# Side-chain swaps in a minibinder for dynein light chain

The target was dynein light chain from *Fonticula alba*.

Target sequence: MSYTSQQPPTVHVKNADMSDEFRAAACEVAIEAITSFKLEREIAAHIKKTFDQRYGKTWHCIVGKSFGSYVSHDSRHFIFMQIDRQNILLFKSG

Starting binder: MIVIVEGYVIFAEEDELDGEKSYYLIVRTPKGEEWHFFSPAPELKPGDRVRGTIFIIIYNPNDPDDADQDVIIEKLPPNQ

Predicted structure:
Amino acid sequence: MSYTSQQPPTVHVKNADMSDEFRAAACEVAIEAITSFKLEREIAAHIKKTFDQRYGKTWHCIVGKSFGSYVSHDSRHFIFMQIDRQNILLFKSG
Amino acid sequence: MIVIVEGYVIFAEEDELDGEKSYYLIVRTPKGEEWHFFSPAPELKPGDRVRGTIFIIIYNPNDPDDADQDVIIEKLPPNQ
């Protein structure tokens, strides 16, 4: 099998209140989203929709170089990660 | 839409994104809200007073996730 040689994207988890399962899924889905979409809001929408579908409502996701958010999240349902050139905040509220 | 957050820094971590310095900040407001920022900022440390101005561009008012942000962080003088 011939691959373009790829180093996996490095996920830097900056802050998390999340189970090992959710954390692993968040990293996986974030990598998929960043490799699939160019626009920050498309990346965010993909992550949110995937998490809503897998784990139930209601997840919120923000992707960007610069942002701020009031975070009132459910316990064990928060992650802030950085992948390459993107900061990704994902949390469940409600 | 513009959201203005004033409070004090309870956490600051200098970071680097694409060769540029940036900061991960947690800012607590007087009401006890904790706001998380990732943004370029002046030099900040816990206890500093700050104002974060969040510019939110909403592309679809029926889909709040269809939005972009930009942020400006300003260090404020200490209260006397």

All structures and binding effects described here are computational predictions, not experimental measurements.

## Trial 1: Proline in place of Glu34, valine in place of Phe38

With proline in place of Glu34 and valine in place of Phe38, both in the binder's third strand, the modelled interface improved. Glu34 had only grazed the target, whereas proline packed against target Tyr70 and made a backbone hydrogen bond with target Val71. Val38 kept the backbone bond to target Phe67 and the packing on Phe80 and Asn87, and also packed against Phe67 itself. Either swap may have tightened the strand pairing. This design became the current lead.

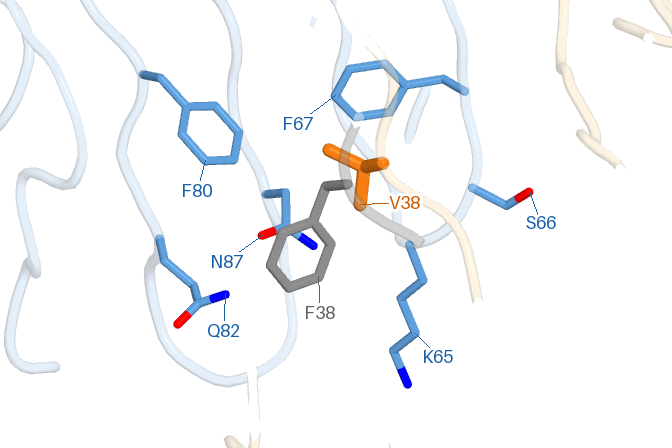
Valine in place of Phe38 near target Phe67, Phe80 and Asn87, with the old side chain gray, the new one orange and target residues blue. In every panel, a dashed line is a polar contact in that particular model; some don't hold up in repeat predictions, and the text doesn't count them.

## Trial 2: Alanine in place of Tyr59

Alanine in place of Tyr59 made predicted binding far weaker. This loop tyrosine had packed against Arg41 on a target helix, and a methyl group can replace little of an aromatic ring's surface. The variant could not be placed reliably on the target, so its contacts were uncertain.

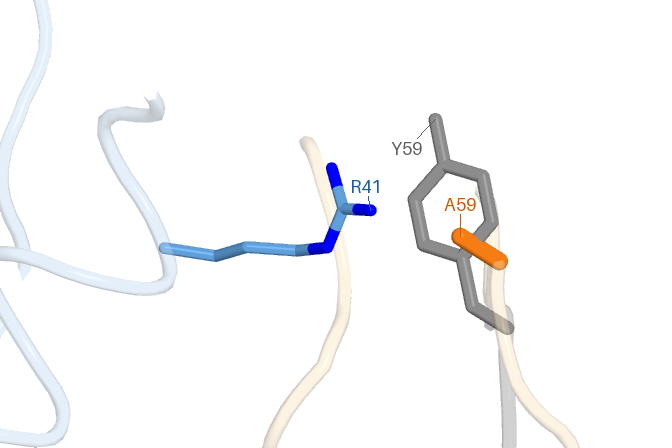
Alanine in place of Tyr59 near target Arg41, with the variant overlaid on the earlier pose.

## Trial 3: Tyrosine in place of Glu20, glutamate in place of Ala67

The design with tyrosine in place of Glu20 and glutamate in place of Ala67 scored far below the current lead. Neither residue at position 20, in the second strand, touched the target consistently. In the fifth strand, Glu67 lost alanine's light contact with target Arg41, and neighboring Asp68 lost its salt bridge to that arginine. Another acid may have unsettled this already acidic stretch, despite some added packing along the third strand.

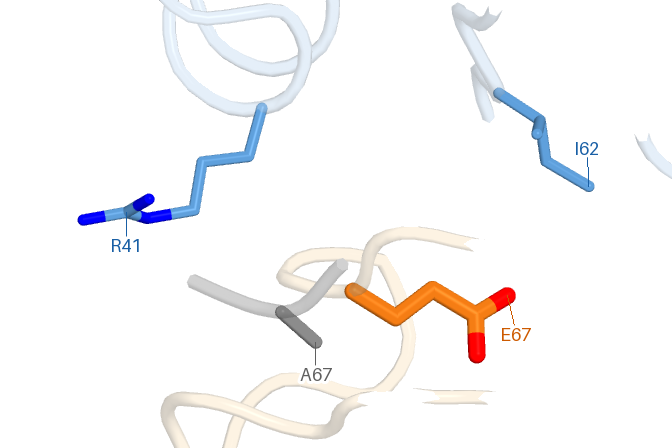
Glutamate in place of Ala67 near target Arg41 and Ile62.

## Trial 4: Glutamate in place of Val3, valine in place of Trp35

Glutamate in place of Val3, together with valine in place of Trp35, left predicted binding about the same. Glu3, in the first strand, brushed target Tyr70. Val35 packed on target Ser69 and Tyr70 as tryptophan had, suggesting that the large ring was dispensable. Neither swap was kept.

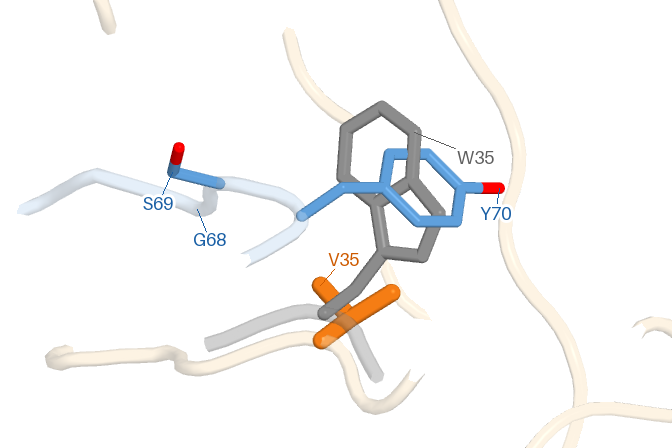
Valine in place of Trp35 beside target Gly68, Ser69 and Tyr70.

## Trial 5: Leucine in place of Asp18, glutamine in place of Asp70

The modelled interface deteriorated with leucine in place of Asp18 and glutamine in place of Asp70. Leucine packed on target Arg85 but could not reproduce the loop aspartate's salt bridge. In the fifth strand, Gln70 lost the hydrogen bond to target Ser66. Extra packing elsewhere apparently did not make up for these polar losses.

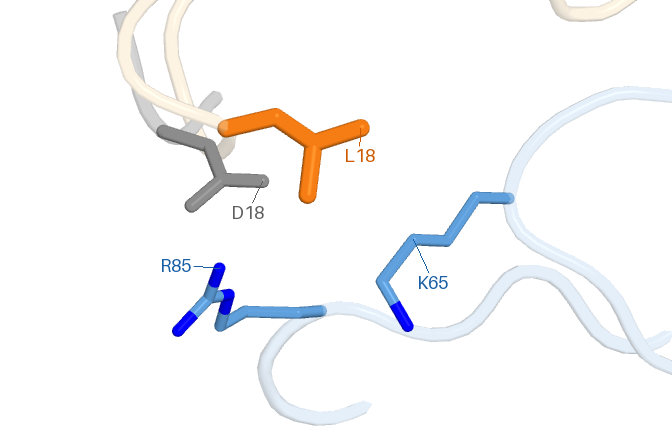
Leucine in place of Asp18 near target Lys65 and Arg85.

## Trial 6: Serine in place of Asp15, arginine in place of Tyr24

A variant with serine in place of Asp15 and arginine in place of Tyr24 was predicted to bind far worse. In the current lead, Asp15 hydrogen-bonded to target Gln82 and Tyr24 packed on target Phe80. The swaps removed an acid and added a base near target Lys14, which could be repulsive, but no dependable pose emerged to test that idea.

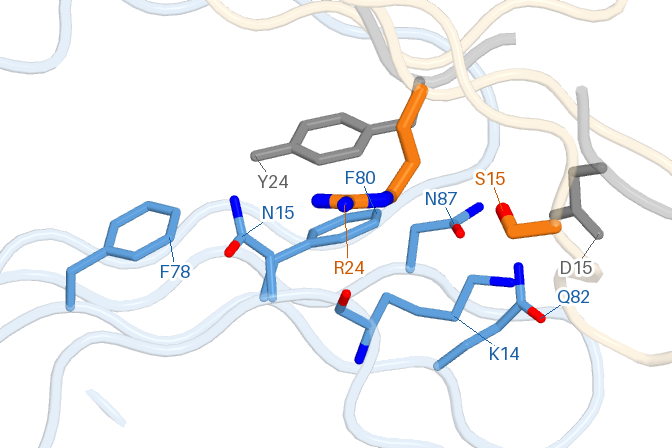
Serine in place of Asp15 and arginine in place of Tyr24, overlaid on the earlier pose near target Lys14, Phe80 and Gln82.

## Trial 7: Glutamate in place of Val3, phenylalanine in place of Ala67

Glutamate in place of Val3, now with phenylalanine in place of Ala67, came out ahead in the prediction. Glu3 made no lasting target contact. The binder's new Phe67 lightly touched target Ile62 as well as Arg41, and binder Val71 gained packing on target Ser66. The ring may have helped seat the fifth strand, although such light contacts explain little and its effect was not isolated. Both swaps entered the current lead.

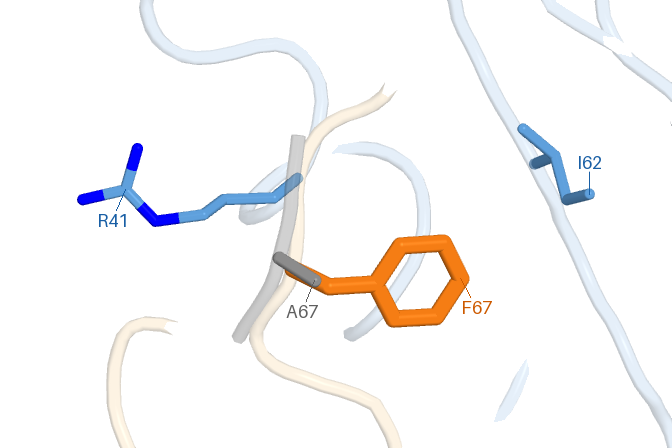
Phenylalanine in place of Ala67 near target Arg41 and Ile62.

## Trial 8: Valine in place of Pro34, valine in place of His36

Predicted binding was weaker with valine in place of both Pro34 and His36. The backbone bonds to target Val71 and Ser69 survived, and Val36 added target Leu89 to the Val71 and Phe78 packing that histidine had made. The visible loss was proline's packing on target Tyr70, a plausible cause.

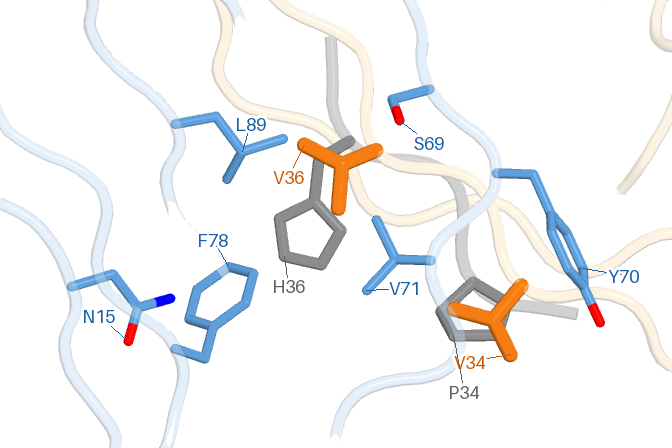
Valine in place of both Pro34 and His36 near target Ser69, Tyr70, Val71, Phe78 and Leu89.

## Trial 9: Alanine in place of Tyr59

Alanine in place of Tyr59, tried on the updated lead, again scored far below it. This time the model showed alanine scarcely reaching target Arg41. As the only swap, it pointed to the value of tyrosine's ring, which can lie against an arginine's long chain and flat charged tip.

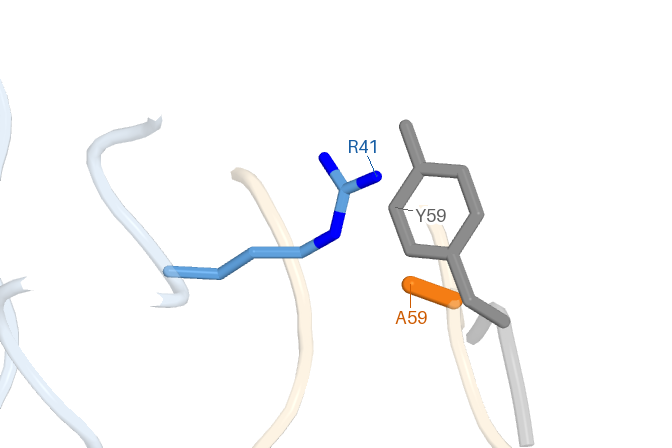
Alanine in place of Tyr59 beside target Arg41.

## Trial 10: Tryptophan in place of Pro34, glutamate in place of Gln69

With tryptophan in place of Pro34 and glutamate in place of Gln69, the design came out behind in the prediction. Tryptophan kept the backbone bond to target Val71 but, for all its size, did not pack on Tyr70. Glu69 preserved glutamine's packing on target Phe67 and hydrogen bond to the Gly68 backbone, and binder Glu13 gained a salt bridge with target Lys14. The lost proline contact or the added charge at position 69 could have been responsible.

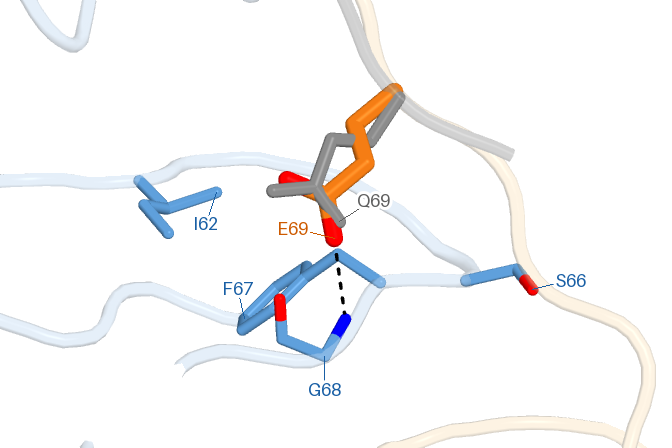
Glutamate in place of Gln69 near target Ile62, Ser66, Phe67 and Gly68.

## Trial 11: Threonine in place of Gln69

Threonine in place of Gln69 gave stronger predicted binding. Direct contacts did not explain this, since threonine gave up the hydrogen bond to target Gly68 and only skimmed Ile62, Ser66 and Phe67. However, binder Asp68 no longer sat close to the like-charged target Glu40. That relief, or threonine's preference for strands, may have helped. The swap joined the current lead.

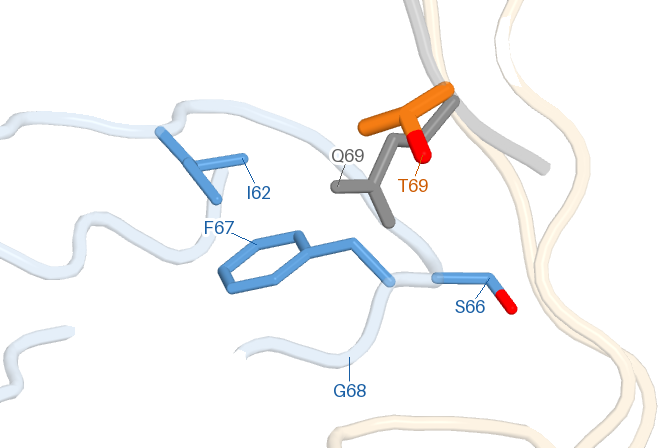
Threonine in place of Gln69 near target Ile62, Ser66, Phe67 and Gly68.

## Trial 12: Lysine in place of Pro34, glycine in place of Asp66

Lysine in place of Pro34 and glycine in place of Asp66 made the modelled interface deteriorate sharply. Lysine retained the backbone bond but not the packing on target Tyr70. Glycine removed the loop's salt bridge to target Arg41, and binder Asp68 lost its bridge too. The design was thus probably loosened at two separate sites.

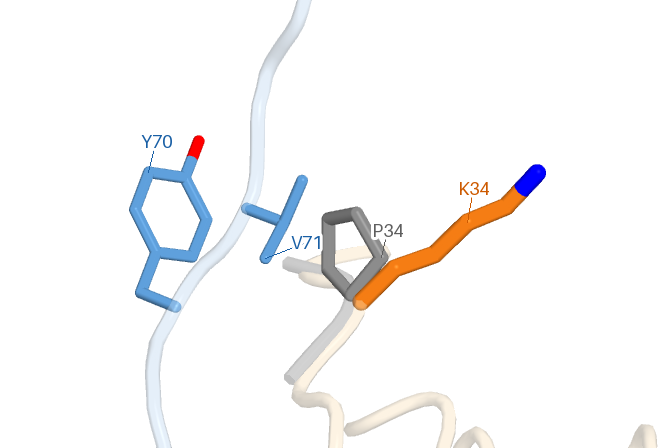
Lysine in place of Pro34 beside target Tyr70 and Val71.

## Trial 13: Isoleucine in place of Pro34, glutamine in place of Asp70

The pairing of isoleucine in place of Pro34 with glutamine in place of Asp70 was predicted to bind much worse. Isoleucine kept the backbone bond yet missed target Tyr70, suggesting that this contact needed proline's shape more than hydrophobicity alone. Gln70 again failed to hydrogen-bond with target Ser66.

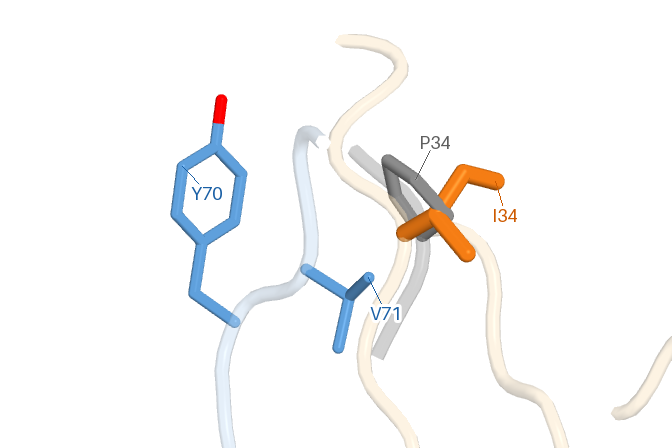
Isoleucine in place of Pro34 beside target Tyr70 and Val71.

## Trial 14: Proline in place of Glu16, glutamate in place of Asp70

Predicted binding fell steeply with proline in place of Glu16 and glutamate in place of Asp70. Glu70 kept the charge but lost the hydrogen bond to target Ser66, hinting that aspartate's shorter reach mattered. Pro16 lost only a faint contact with target Gln82, though proline, which lacks a backbone hydrogen-bond donor, may also have disturbed the first strand.

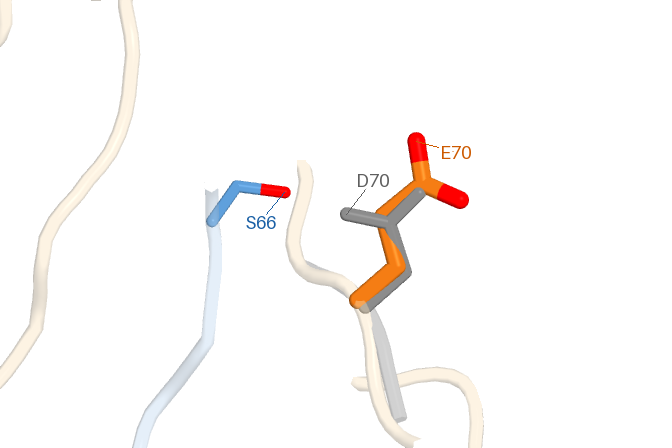
Glutamate in place of Asp70 beside target Ser66.

## Trial 15: Asparagine in place of Pro34, asparagine in place of Trp35

Asparagine in place of both Pro34 and Trp35 came out far behind in the prediction. Asn35 still packed on target Ser69 and Tyr70 and added a hydrogen bond to the Ser69 backbone, but Asn34 lost steady contact altogether. Binder Glu33 and His36 lost their packing on target Tyr70 and Val71, respectively. Although binder Glu3 and Val5 now reached Tyr70, this end of the strand pairing seemed to have frayed.

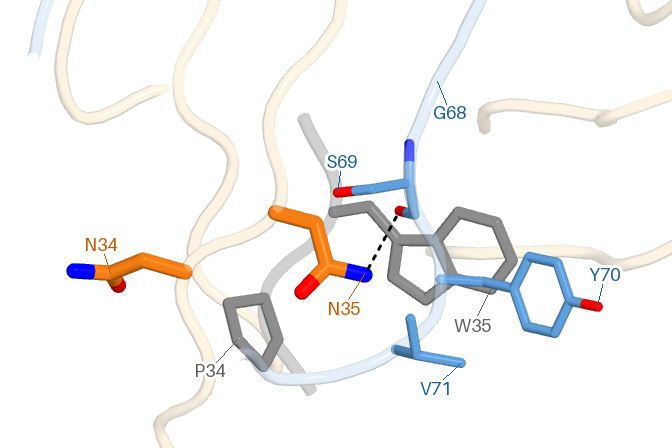
Asparagine in place of both Pro34 and Trp35 beside target Ser69, Tyr70 and Val71.

## Trial 16: Tryptophan in place of Phe37

Tryptophan in place of Phe37 scored far below the current lead. Both rings packed on target Gly68, but with tryptophan, binder Ile54 lost its packing on that glycine and binder Val71 lost its packing on target Ser66. New hydrogen bonds to Ser66 from binder Val38 and Ser39 did not compensate. The larger ring probably crowded its neighbors out of a snug fit.

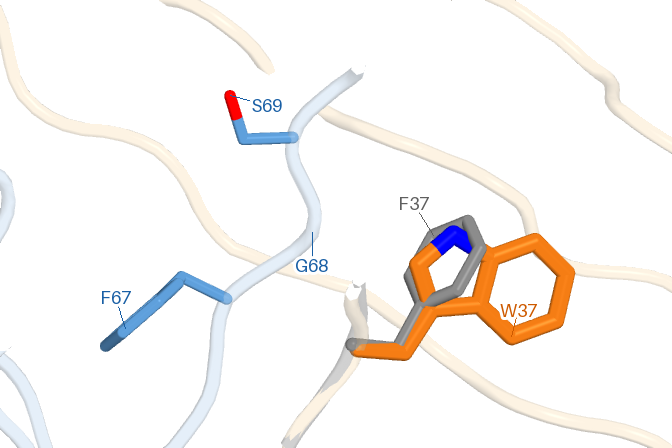
Tryptophan in place of Phe37 beside target Phe67, Gly68 and Ser69.

## Trial 17: Glutamate in place of Asp65

Glutamate in place of Asp65 left the modelled interface about as favorable as before. The longer loop residue kept the packing on target Ala45 and Lys48 and added a salt bridge to Lys48. Surface salt bridges often gain little, because they compete with water and restrain flexible side chains. Asp65 stayed.

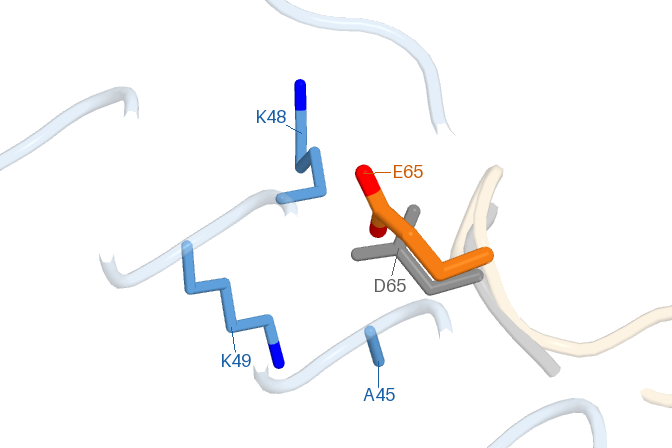
Glutamate in place of Asp65 near target Ala45, Lys48 and Lys49.

## Trial 18: Isoleucine in place of Leu17

Predicted binding was essentially unchanged with isoleucine in place of Leu17. This first-strand residue still packed on target Arg85 but no longer on Lys65, suggesting that the latter contact contributed little. Leucine was retained.

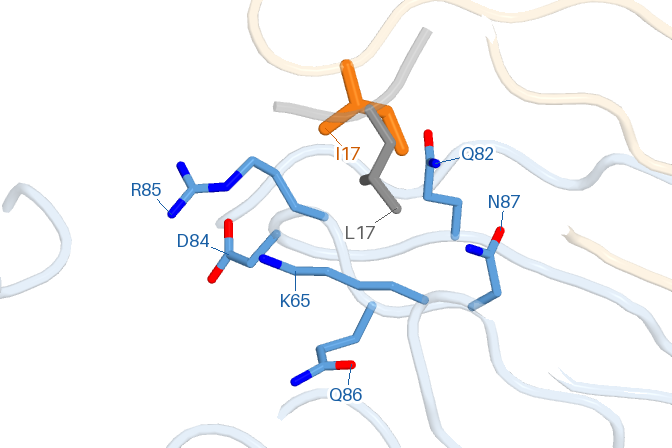
Isoleucine in place of Leu17 near target Lys65 and Arg85.

## Trial 19: Glutamate in place of Asp68

With glutamate in place of Asp68, the design was predicted to bind worse. Glutamate kept the salt bridge to target Arg41 and even added packing against it, so the contacts did not account for the decline. The swap was not adopted.

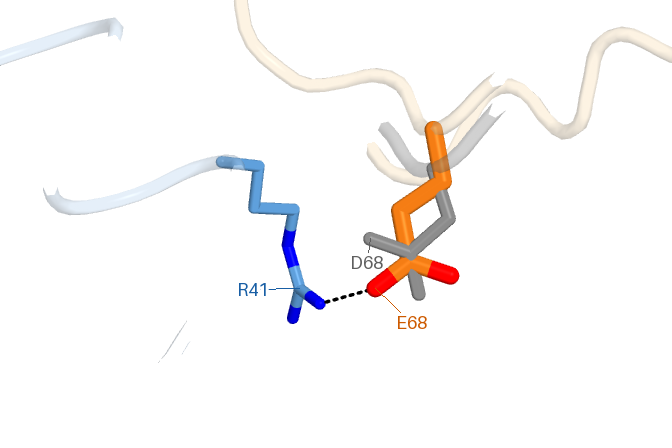
Glutamate in place of Asp68 beside target Arg41.

## The final design

The best design was the one from trial 11, carrying Glu3, Pro34, Val38, Phe67 and Thr69. It was predicted to bind far better than the starting binder, with a confidently modelled interface.

Final sequence: MIEIVEGYVIFAEEDELDGEKSYYLIVRTPKGEPWHFVSPAPELKPGDRVRGTIFIIIYNPNDPDDFDTDVIIEKLPPNQ

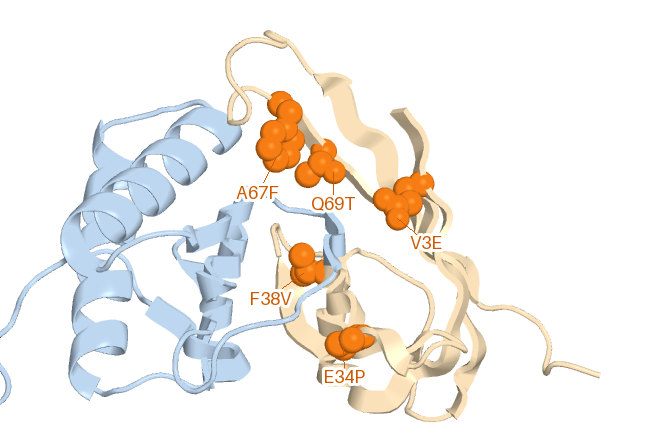
The final complex, with the target pale blue, the binder pale orange and side chains that differ from the start as orange spheres.

## What this target wants from a binder

The predictions favored a strand paired with target residues 67 to 71 through backbone bonds at binder positions 34, 36 and 38. Proline suited position 34, where it alone packed on target Tyr70, although it was always swapped alongside another residue. Compact valine fitted position 38. Position 37 favored phenylalanine over the bulkier tryptophan against target Gly68, while position 35 appeared to tolerate valine.

Around target Arg41, the predictions favored tyrosine at binder position 59 and short acids at 66 and 68. Nearby, they preferred threonine to glutamine at 69 and, on evidence from paired swaps, phenylalanine at 67 and aspartate at 70, the latter bonding to target Ser66. Paired swaps also supported keeping binder Asp15 and Asp18 facing target Lys14 and Arg85, and Tyr24 against target Phe80. Binder positions 17 and 65 accepted conservative swaps.

The clearest things to avoid were trimming Tyr59 to alanine, enlarging Phe37 and lengthening Asp68. Added contacts did not by themselves mean stronger predicted binding, especially when neighboring residues lost theirs.